Biochemist: Our starting design is an antibody Fv against NsrR, an HTH-type transcriptional repressor from Alphaproteobacteria.

Target: MRLTSFTDYGLRMLMRMAGAPSHSFSTAELSEEFGLSRNHLAKIMQRLARAGLITTRRGGGGGALLARPADEIRLGAVVRVLEDGQSLVECLSEGGGACTLDGRCRLKTRLRAAEATFLADLDRSTLADIALVPSAAE

Starting design: VH: QVELVQSGAEVKKPGESLKISCKGSGYTFTDYDIGWVRQAPGKGLEWMGEILPQDGSAWYSPSFQGQVTISADKSISTAYLQWSSLKASDTAMYYCARLGVAEIVLAYWGQGTLVTVSS VL: DIALTQPASVSGSPGQSITISCTGTSSDDISDLDISWYQQHPGKAPKLMIYEDSKRPSGVSNRFSGSKSGNTASLTISGLQAEDEADYYCSSYDDSSWSYVFGGGTKLTVL

How does it sit?

Structural biologist: All structures and binding outcomes here are computed, not measured. H: and L: mark the antibody's heavy and light chains, target residues have no prefix, and numbering is sequential along each chain.

H:Asp33 and H:Glu50 form salt bridges with Arg50, and H:Glu50 also reaches Lys43. The light chain gathers around Arg38 and Asn39, while L:Trp98 rests against Met45, Gln46 and Thr56.

Biochemist: What happens with H:Leu52→Asp + L:Asp95→Phe?

Structural biologist: The variant is predicted to bind far worse. H:Leu52 only grazes Arg47, Arg50 and Asp84, while L:Asp95 hydrogen-bonds to Thr27, which a phenylalanine side chain cannot do. No reliable pose emerges to show the new contacts.

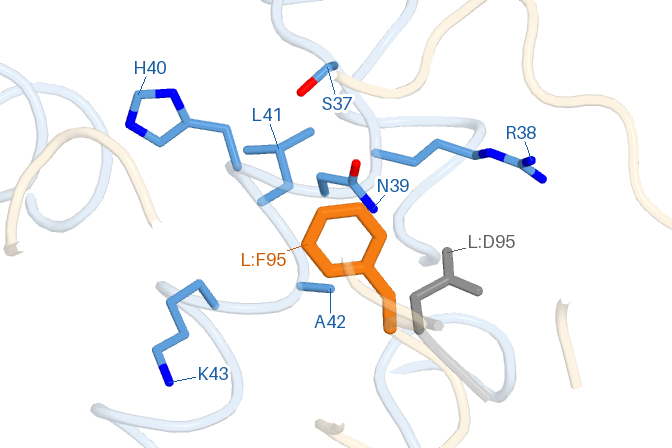
L:Asp95→Phe is overlaid on the earlier pose near Arg38 and Asn39, with the old side chain gray, the new orange and target residues blue. Dashes in these pictures mark polar contacts in a single prediction; the text goes by what most predictions agree on, which may be fewer bonds.

Biochemist: And H:Asp31→Tyr + L:Leu33→Glu?

Structural biologist: Predicted binding is far worse than the start's. The original residues lie against Gly85 and against Arg38 and Asn39, respectively. That packing may be disrupted, but the variant's placement is too uncertain to tell.

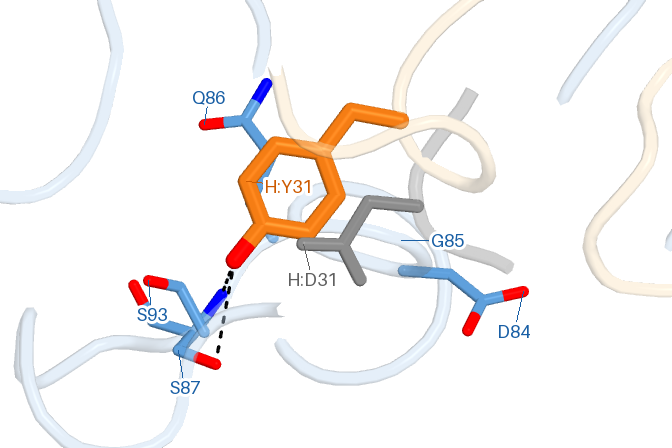
H:Asp31→Tyr is shown near Gly85 and Gln86.

Biochemist: What about H:Gln54→Lys + L:Asp95→Arg?

Structural biologist: It too is expected to bind far worse, with no dependable pose. H:Gln54 merely brushes Asp84. Arginine at L:95 might lose the Thr27 bond and repel nearby Arg38.

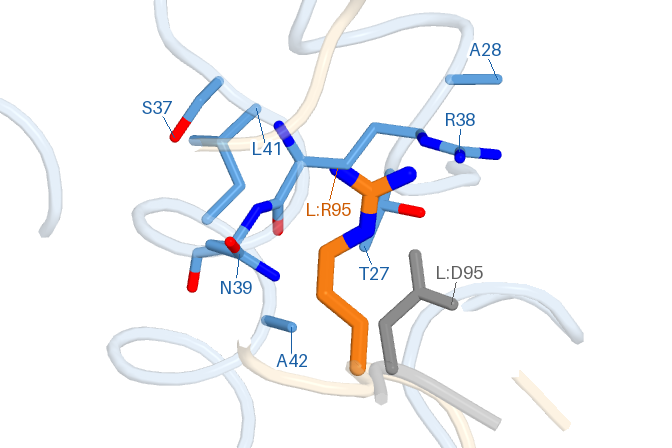
L:Asp95→Arg is overlaid on the earlier pose near Thr27 and Arg38.

Biochemist: How does H:Tyr32→Gln fare?

Structural biologist: It is predicted to bind better and becomes the best design so far. Either residue only skims Gln86, so direct contact doesn't explain it. The benefit may be indirect: H:Asp33 gains a salt bridge to Lys43, and H:Thr28 and H:Glu50 gain hydrogen bonds to Ser93 and Gln46, though H:Val101 and H:Ala102 leave Phe6.

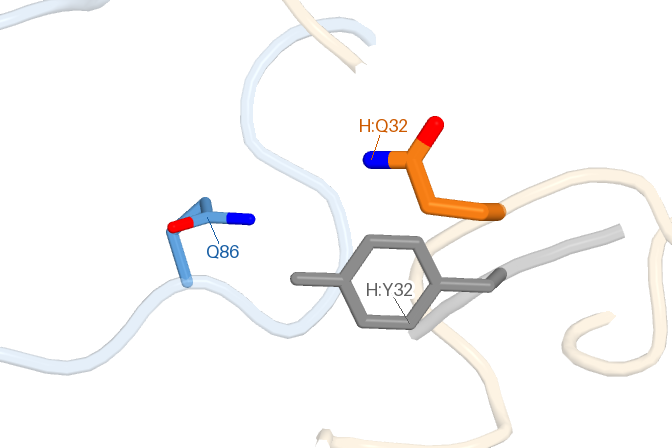
H:Tyr32→Gln is shown beside Gln86.

Biochemist: On that design, what does H:Leu52→Asp + L:Leu33→His do?

Structural biologist: In this background, modelled binding is far worse. H:Leu52 leans on Arg47 and L:Leu33 on Arg38. Their polar replacements cannot be placed confidently, leaving the cause unclear.

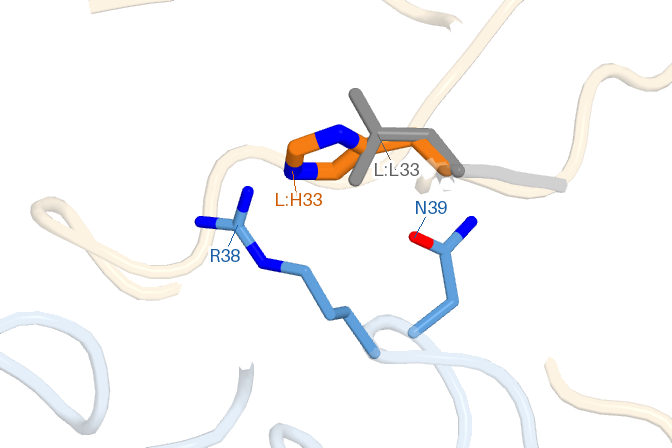
L:Leu33→His is overlaid on the earlier pose near Arg38 and Asn39.

Biochemist: And L:Asp95→Asn + L:Trp98→Gly?

Structural biologist: That is predicted to bind far worse, without a trustworthy pose. Asparagine lacks the charge for the salt bridge L:Asp95 now makes with Arg38. Glycine removes a broad ring touching Ala42, Met45, Gln46, Thr56, Gly59 and Gly60. Either loss could matter.

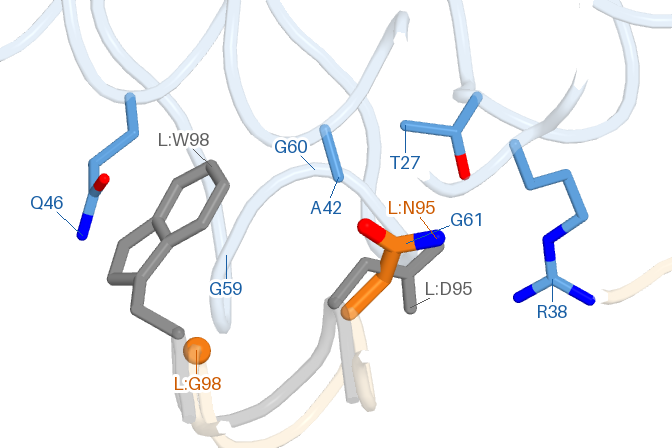
L:Asp95→Asn + L:Trp98→Gly is overlaid on the earlier pose near Arg38 and Gln46.

Biochemist: What comes of H:Ala102→Leu + H:Ile104→Phe?

Structural biologist: Worse predicted binding. Phenylalanine meets Phe6, His40 and Lys43 just as isoleucine does, and leucine finds no stable partner where alanine grazes His40. The bulk seems to add little, while hydrogen bonds to Ser93 and Gln46 disappear.

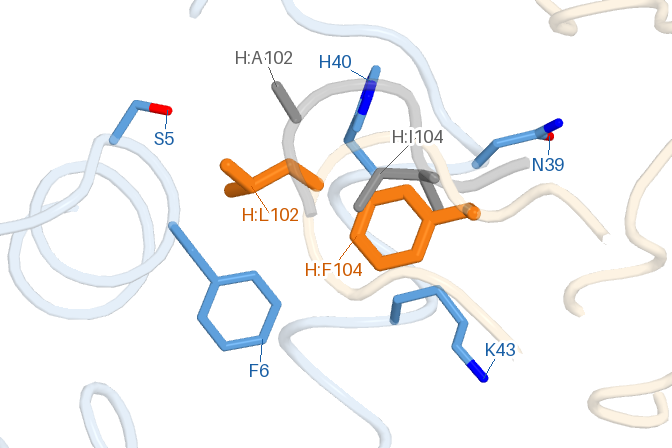
H:Ala102→Leu + H:Ile104→Phe is shown with Phe6, His40 and Lys43.

Biochemist: How about H:Ser57→Tyr + H:Ala102→Tyr?

Structural biologist: The pair is expected to bind worse. H:Tyr102 reaches Thr4 and Phe6, but H:Tyr57 gives up serine's hydrogen bond and packing with Arg50, and H:Thr28 loses Ser93. Those losses may outweigh the gain.

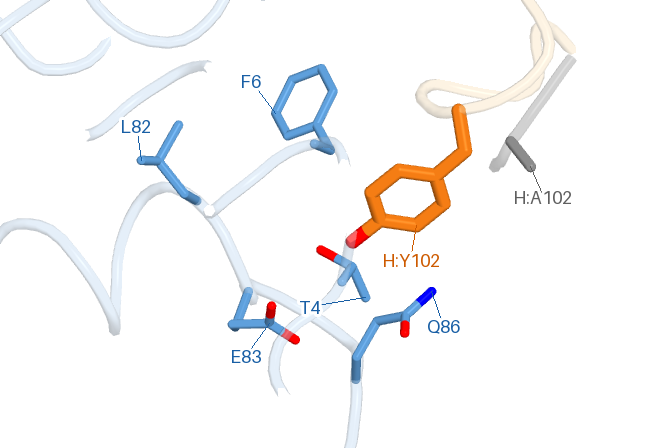
H:Ala102→Tyr is shown near Thr4 and Phe6.

Biochemist: And H:Asp33→Tyr + L:Asp95→Phe?

Structural biologist: Computed binding is far worse, and the pose is unresolved. H:Asp33 pairs with Lys43 and Arg50, and L:Asp95 with Arg38. Neutral rings cannot replace those salt bridges, which is a plausible cause.

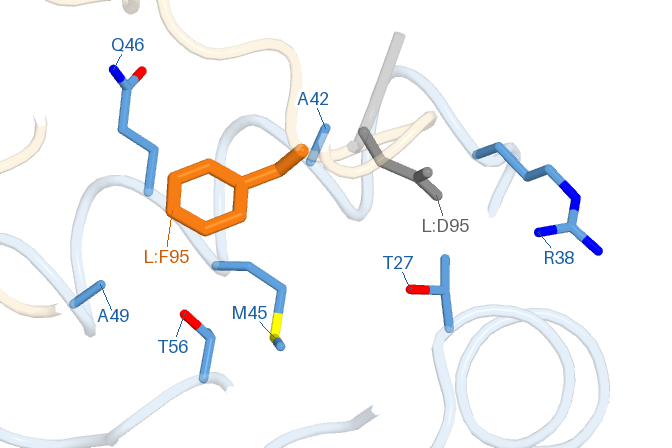
L:Asp95→Phe is shown with Thr27 and Arg38.

Biochemist: What about H:Leu99→Glu + H:Ala102→Trp?

Structural biologist: This is predicted to bind better, and both edits carry forward. Where leucine hardly reaches Lys43, H:Glu99 forms a salt bridge. H:Trp102 turns alanine's glancing contact with His40 into hydrogen bonding and packing, and also covers Ser5, Phe6, Tyr9 and Leu36. A large ring seems suited to that mostly aromatic and hydrophobic patch, though the round doesn't separate the edits.

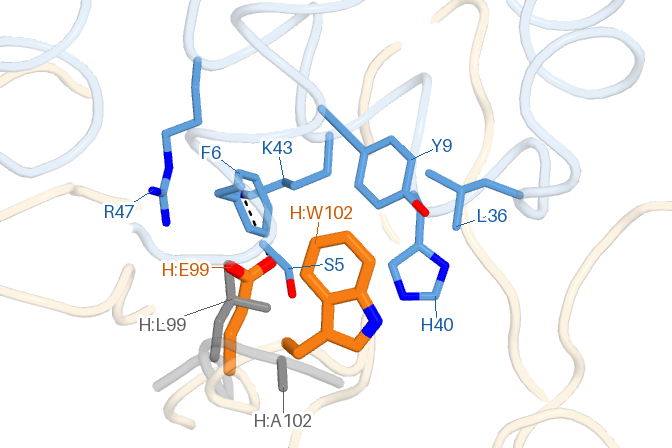
H:Leu99→Glu + H:Ala102→Trp is shown with Phe6, Tyr9, His40 and Lys43.

Biochemist: With those in place, how does H:Leu52→Asp + L:Leu33→His fare?

Structural biologist: Now it is predicted to bind better, giving the best design so far. H:Asp52 trades packing against Arg47 for a salt bridge with Arg50, despite the like charge of nearby Asp84, while H:Asp33 releases both arginines. L:His33 keeps Arg38 and adds Asn39. The same pair fares far worse without H:Glu99 and H:Trp102, so perhaps those anchor a pose that accommodates it.

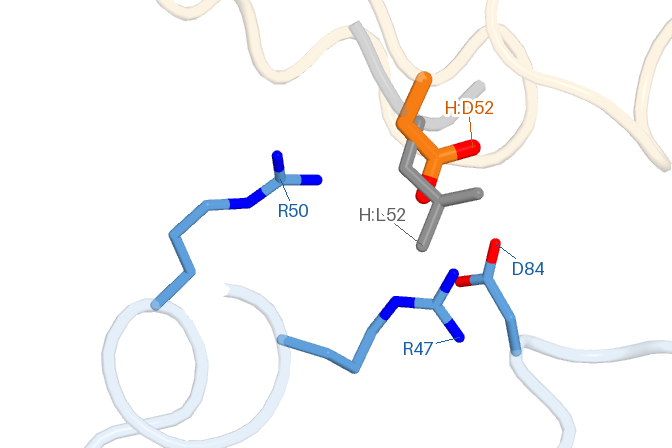
H:Leu52→Asp is shown with Arg47, Arg50 and Asp84.

Biochemist: What follows from L:Ser92→Arg + L:Ser96→Asp?

Structural biologist: Far worse predicted binding. L:Arg92 loses serine's hydrogen bond to Asn39 and finds no lasting contact, perhaps being too large. L:Asp96 retains the backbone bond to Gly59 but no longer lies against Arg58.

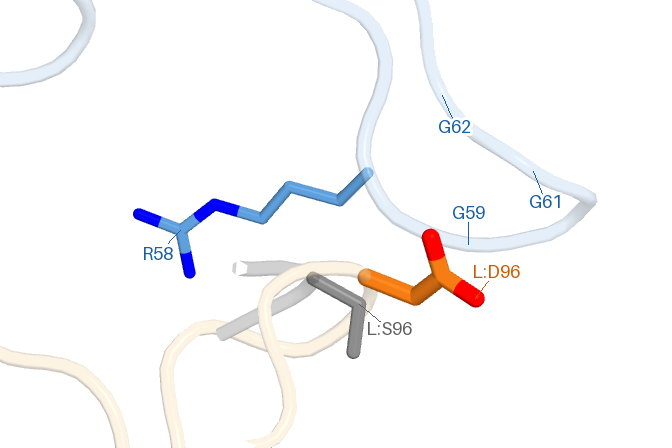
L:Ser96→Asp is shown near Arg58 and Gly59.

Biochemist: And L:Asp95→Ser + L:Trp98→Phe?

Structural biologist: It is modelled as binding worse. Serine hydrogen-bonds to Thr27 and Arg38 but cannot keep the salt bridge. Phenylalanine still packs, yet tryptophan's hydrogen bonds to the Ala42 and Gly59 backbones are gone. Each looks like only a partial substitute.

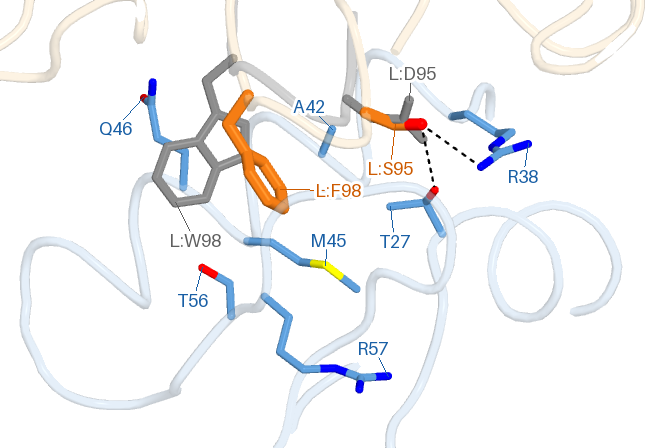
L:Asp95→Ser + L:Trp98→Phe is shown with Thr27, Arg38, Ala42 and Gln46.

Biochemist: What does L:Ser92→His + L:Asp95→Ser do?

Structural biologist: Expected binding is far worse, and the antibody sits differently. L:His92 loses Asn39, while L:Ser95 lies against Phe6 instead of Thr27 and Arg38. Since L:Ser95 stays in place in the previous round, bulk at L:92 may contribute to the shift.

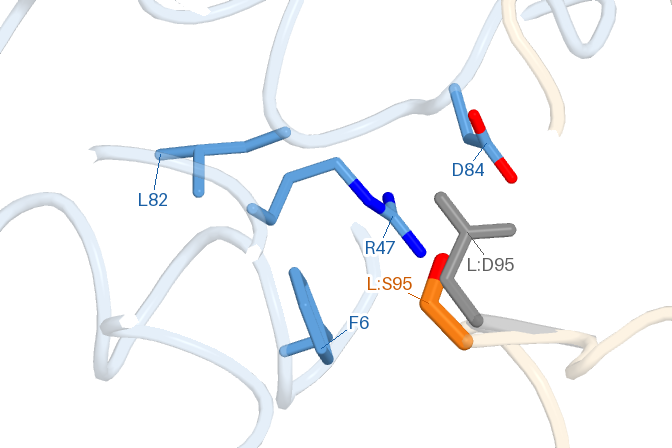
L:Asp95→Ser is shown near Phe6, with the old binder overlaid on the new pose.

Biochemist: How about H:Asp52→Met + L:Tyr93→Phe?

Structural biologist: The prediction is worse binding. Methionine gives up the Arg50 salt bridge, although H:Asp33 and H:Glu50 take it over. L:Phe93 preserves packing with Asn39, Ala42 and Lys43, but L:Trp98 loses its bonds to the target backbone. The cost could lie in either chain.

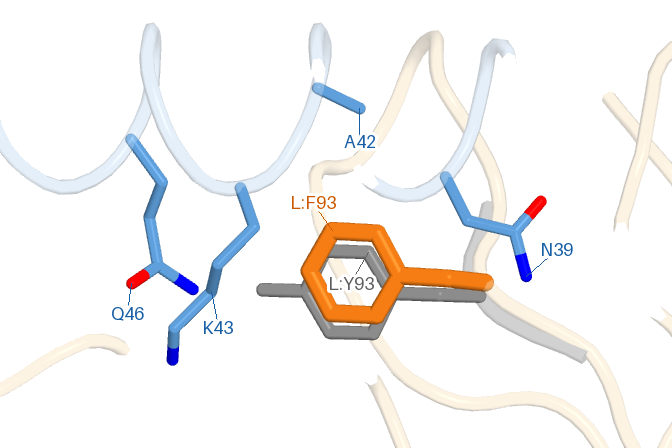
L:Tyr93→Phe is shown with Asn39, Ala42 and Lys43.

Biochemist: And H:Trp102→Asp + L:Trp98→Phe?

Structural biologist: That variant is predicted to bind worse. H:Asp102 keeps the backbone bond to His40 but none of the ring's packing, and L:Phe98 again lacks the bonds to Ala42 and Gly59. Both losses may contribute.

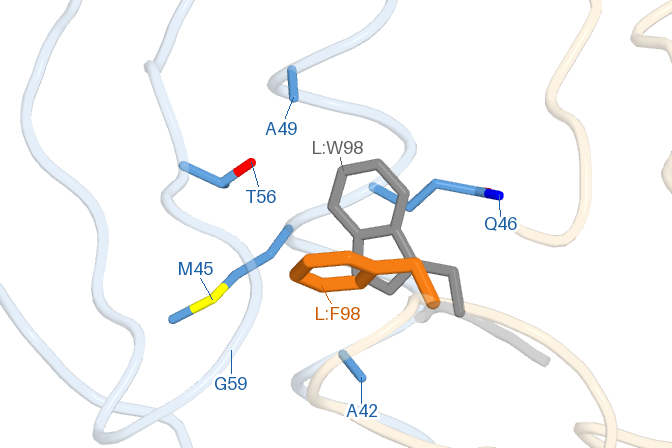
L:Trp98→Phe is shown with Ala42, Gln46 and Gly59.

Biochemist: Which design comes out best overall?

Structural biologist: This one: VH: QVELVQSGAEVKKPGESLKISCKGSGYTFTDQDIGWVRQAPGKGLEWMGEIDPQDGSAWYSPSFQGQVTISADKSISTAYLQWSSLKASDTAMYYCAREGVWEIVLAYWGQGTLVTVSS VL: DIALTQPASVSGSPGQSITISCTGTSSDDISDHDISWYQQHPGKAPKLMIYEDSKRPSGVSNRFSGSKSGNTASLTISGLQAEDEADYYCSSYDDSSWSYVFGGGTKLTVL

It carries H:Tyr32→Gln + H:Leu52→Asp + H:Leu99→Glu + H:Ala102→Trp + L:Leu33→His. It is predicted to bind far better than the start, with a confidently modelled interface.

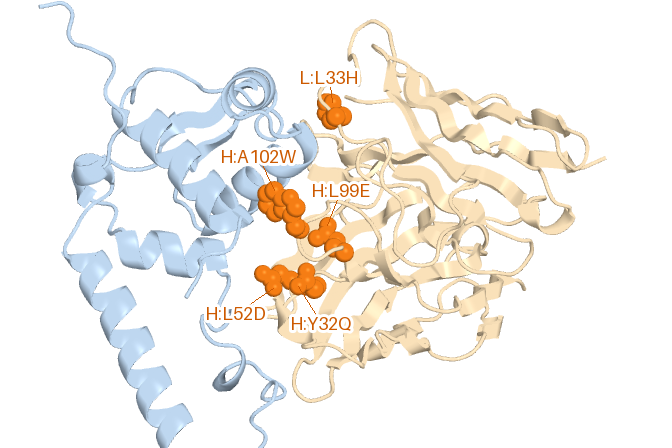
The whole complex shows the target in pale blue, the binder in pale orange and side chains differing from the start as orange spheres.

Biochemist: So what does this target want from a binder?

Structural biologist: The predictions favor acids facing its basic residues: H:Asp33, H:Glu50 and H:Glu99 around Lys43, H:Asp52 at Arg50, and L:Asp95 at Arg38. They also favor tryptophans that both pack and hydrogen-bond, at H:102 by Phe6 and His40 and at L:98 by Ala42 and Gly59. Around Asn39, they favor small, polar L:Ser92, with L:His33 and L:Tyr93 packing alongside.

They disfavor variants that put bulk at L:92, remove the acid at L:95 or shrink either tryptophan, although all that evidence comes from paired edits. Context matters too: the H:Asp52 and L:His33 pair is favored only with H:Glu99 and H:Trp102 already in place.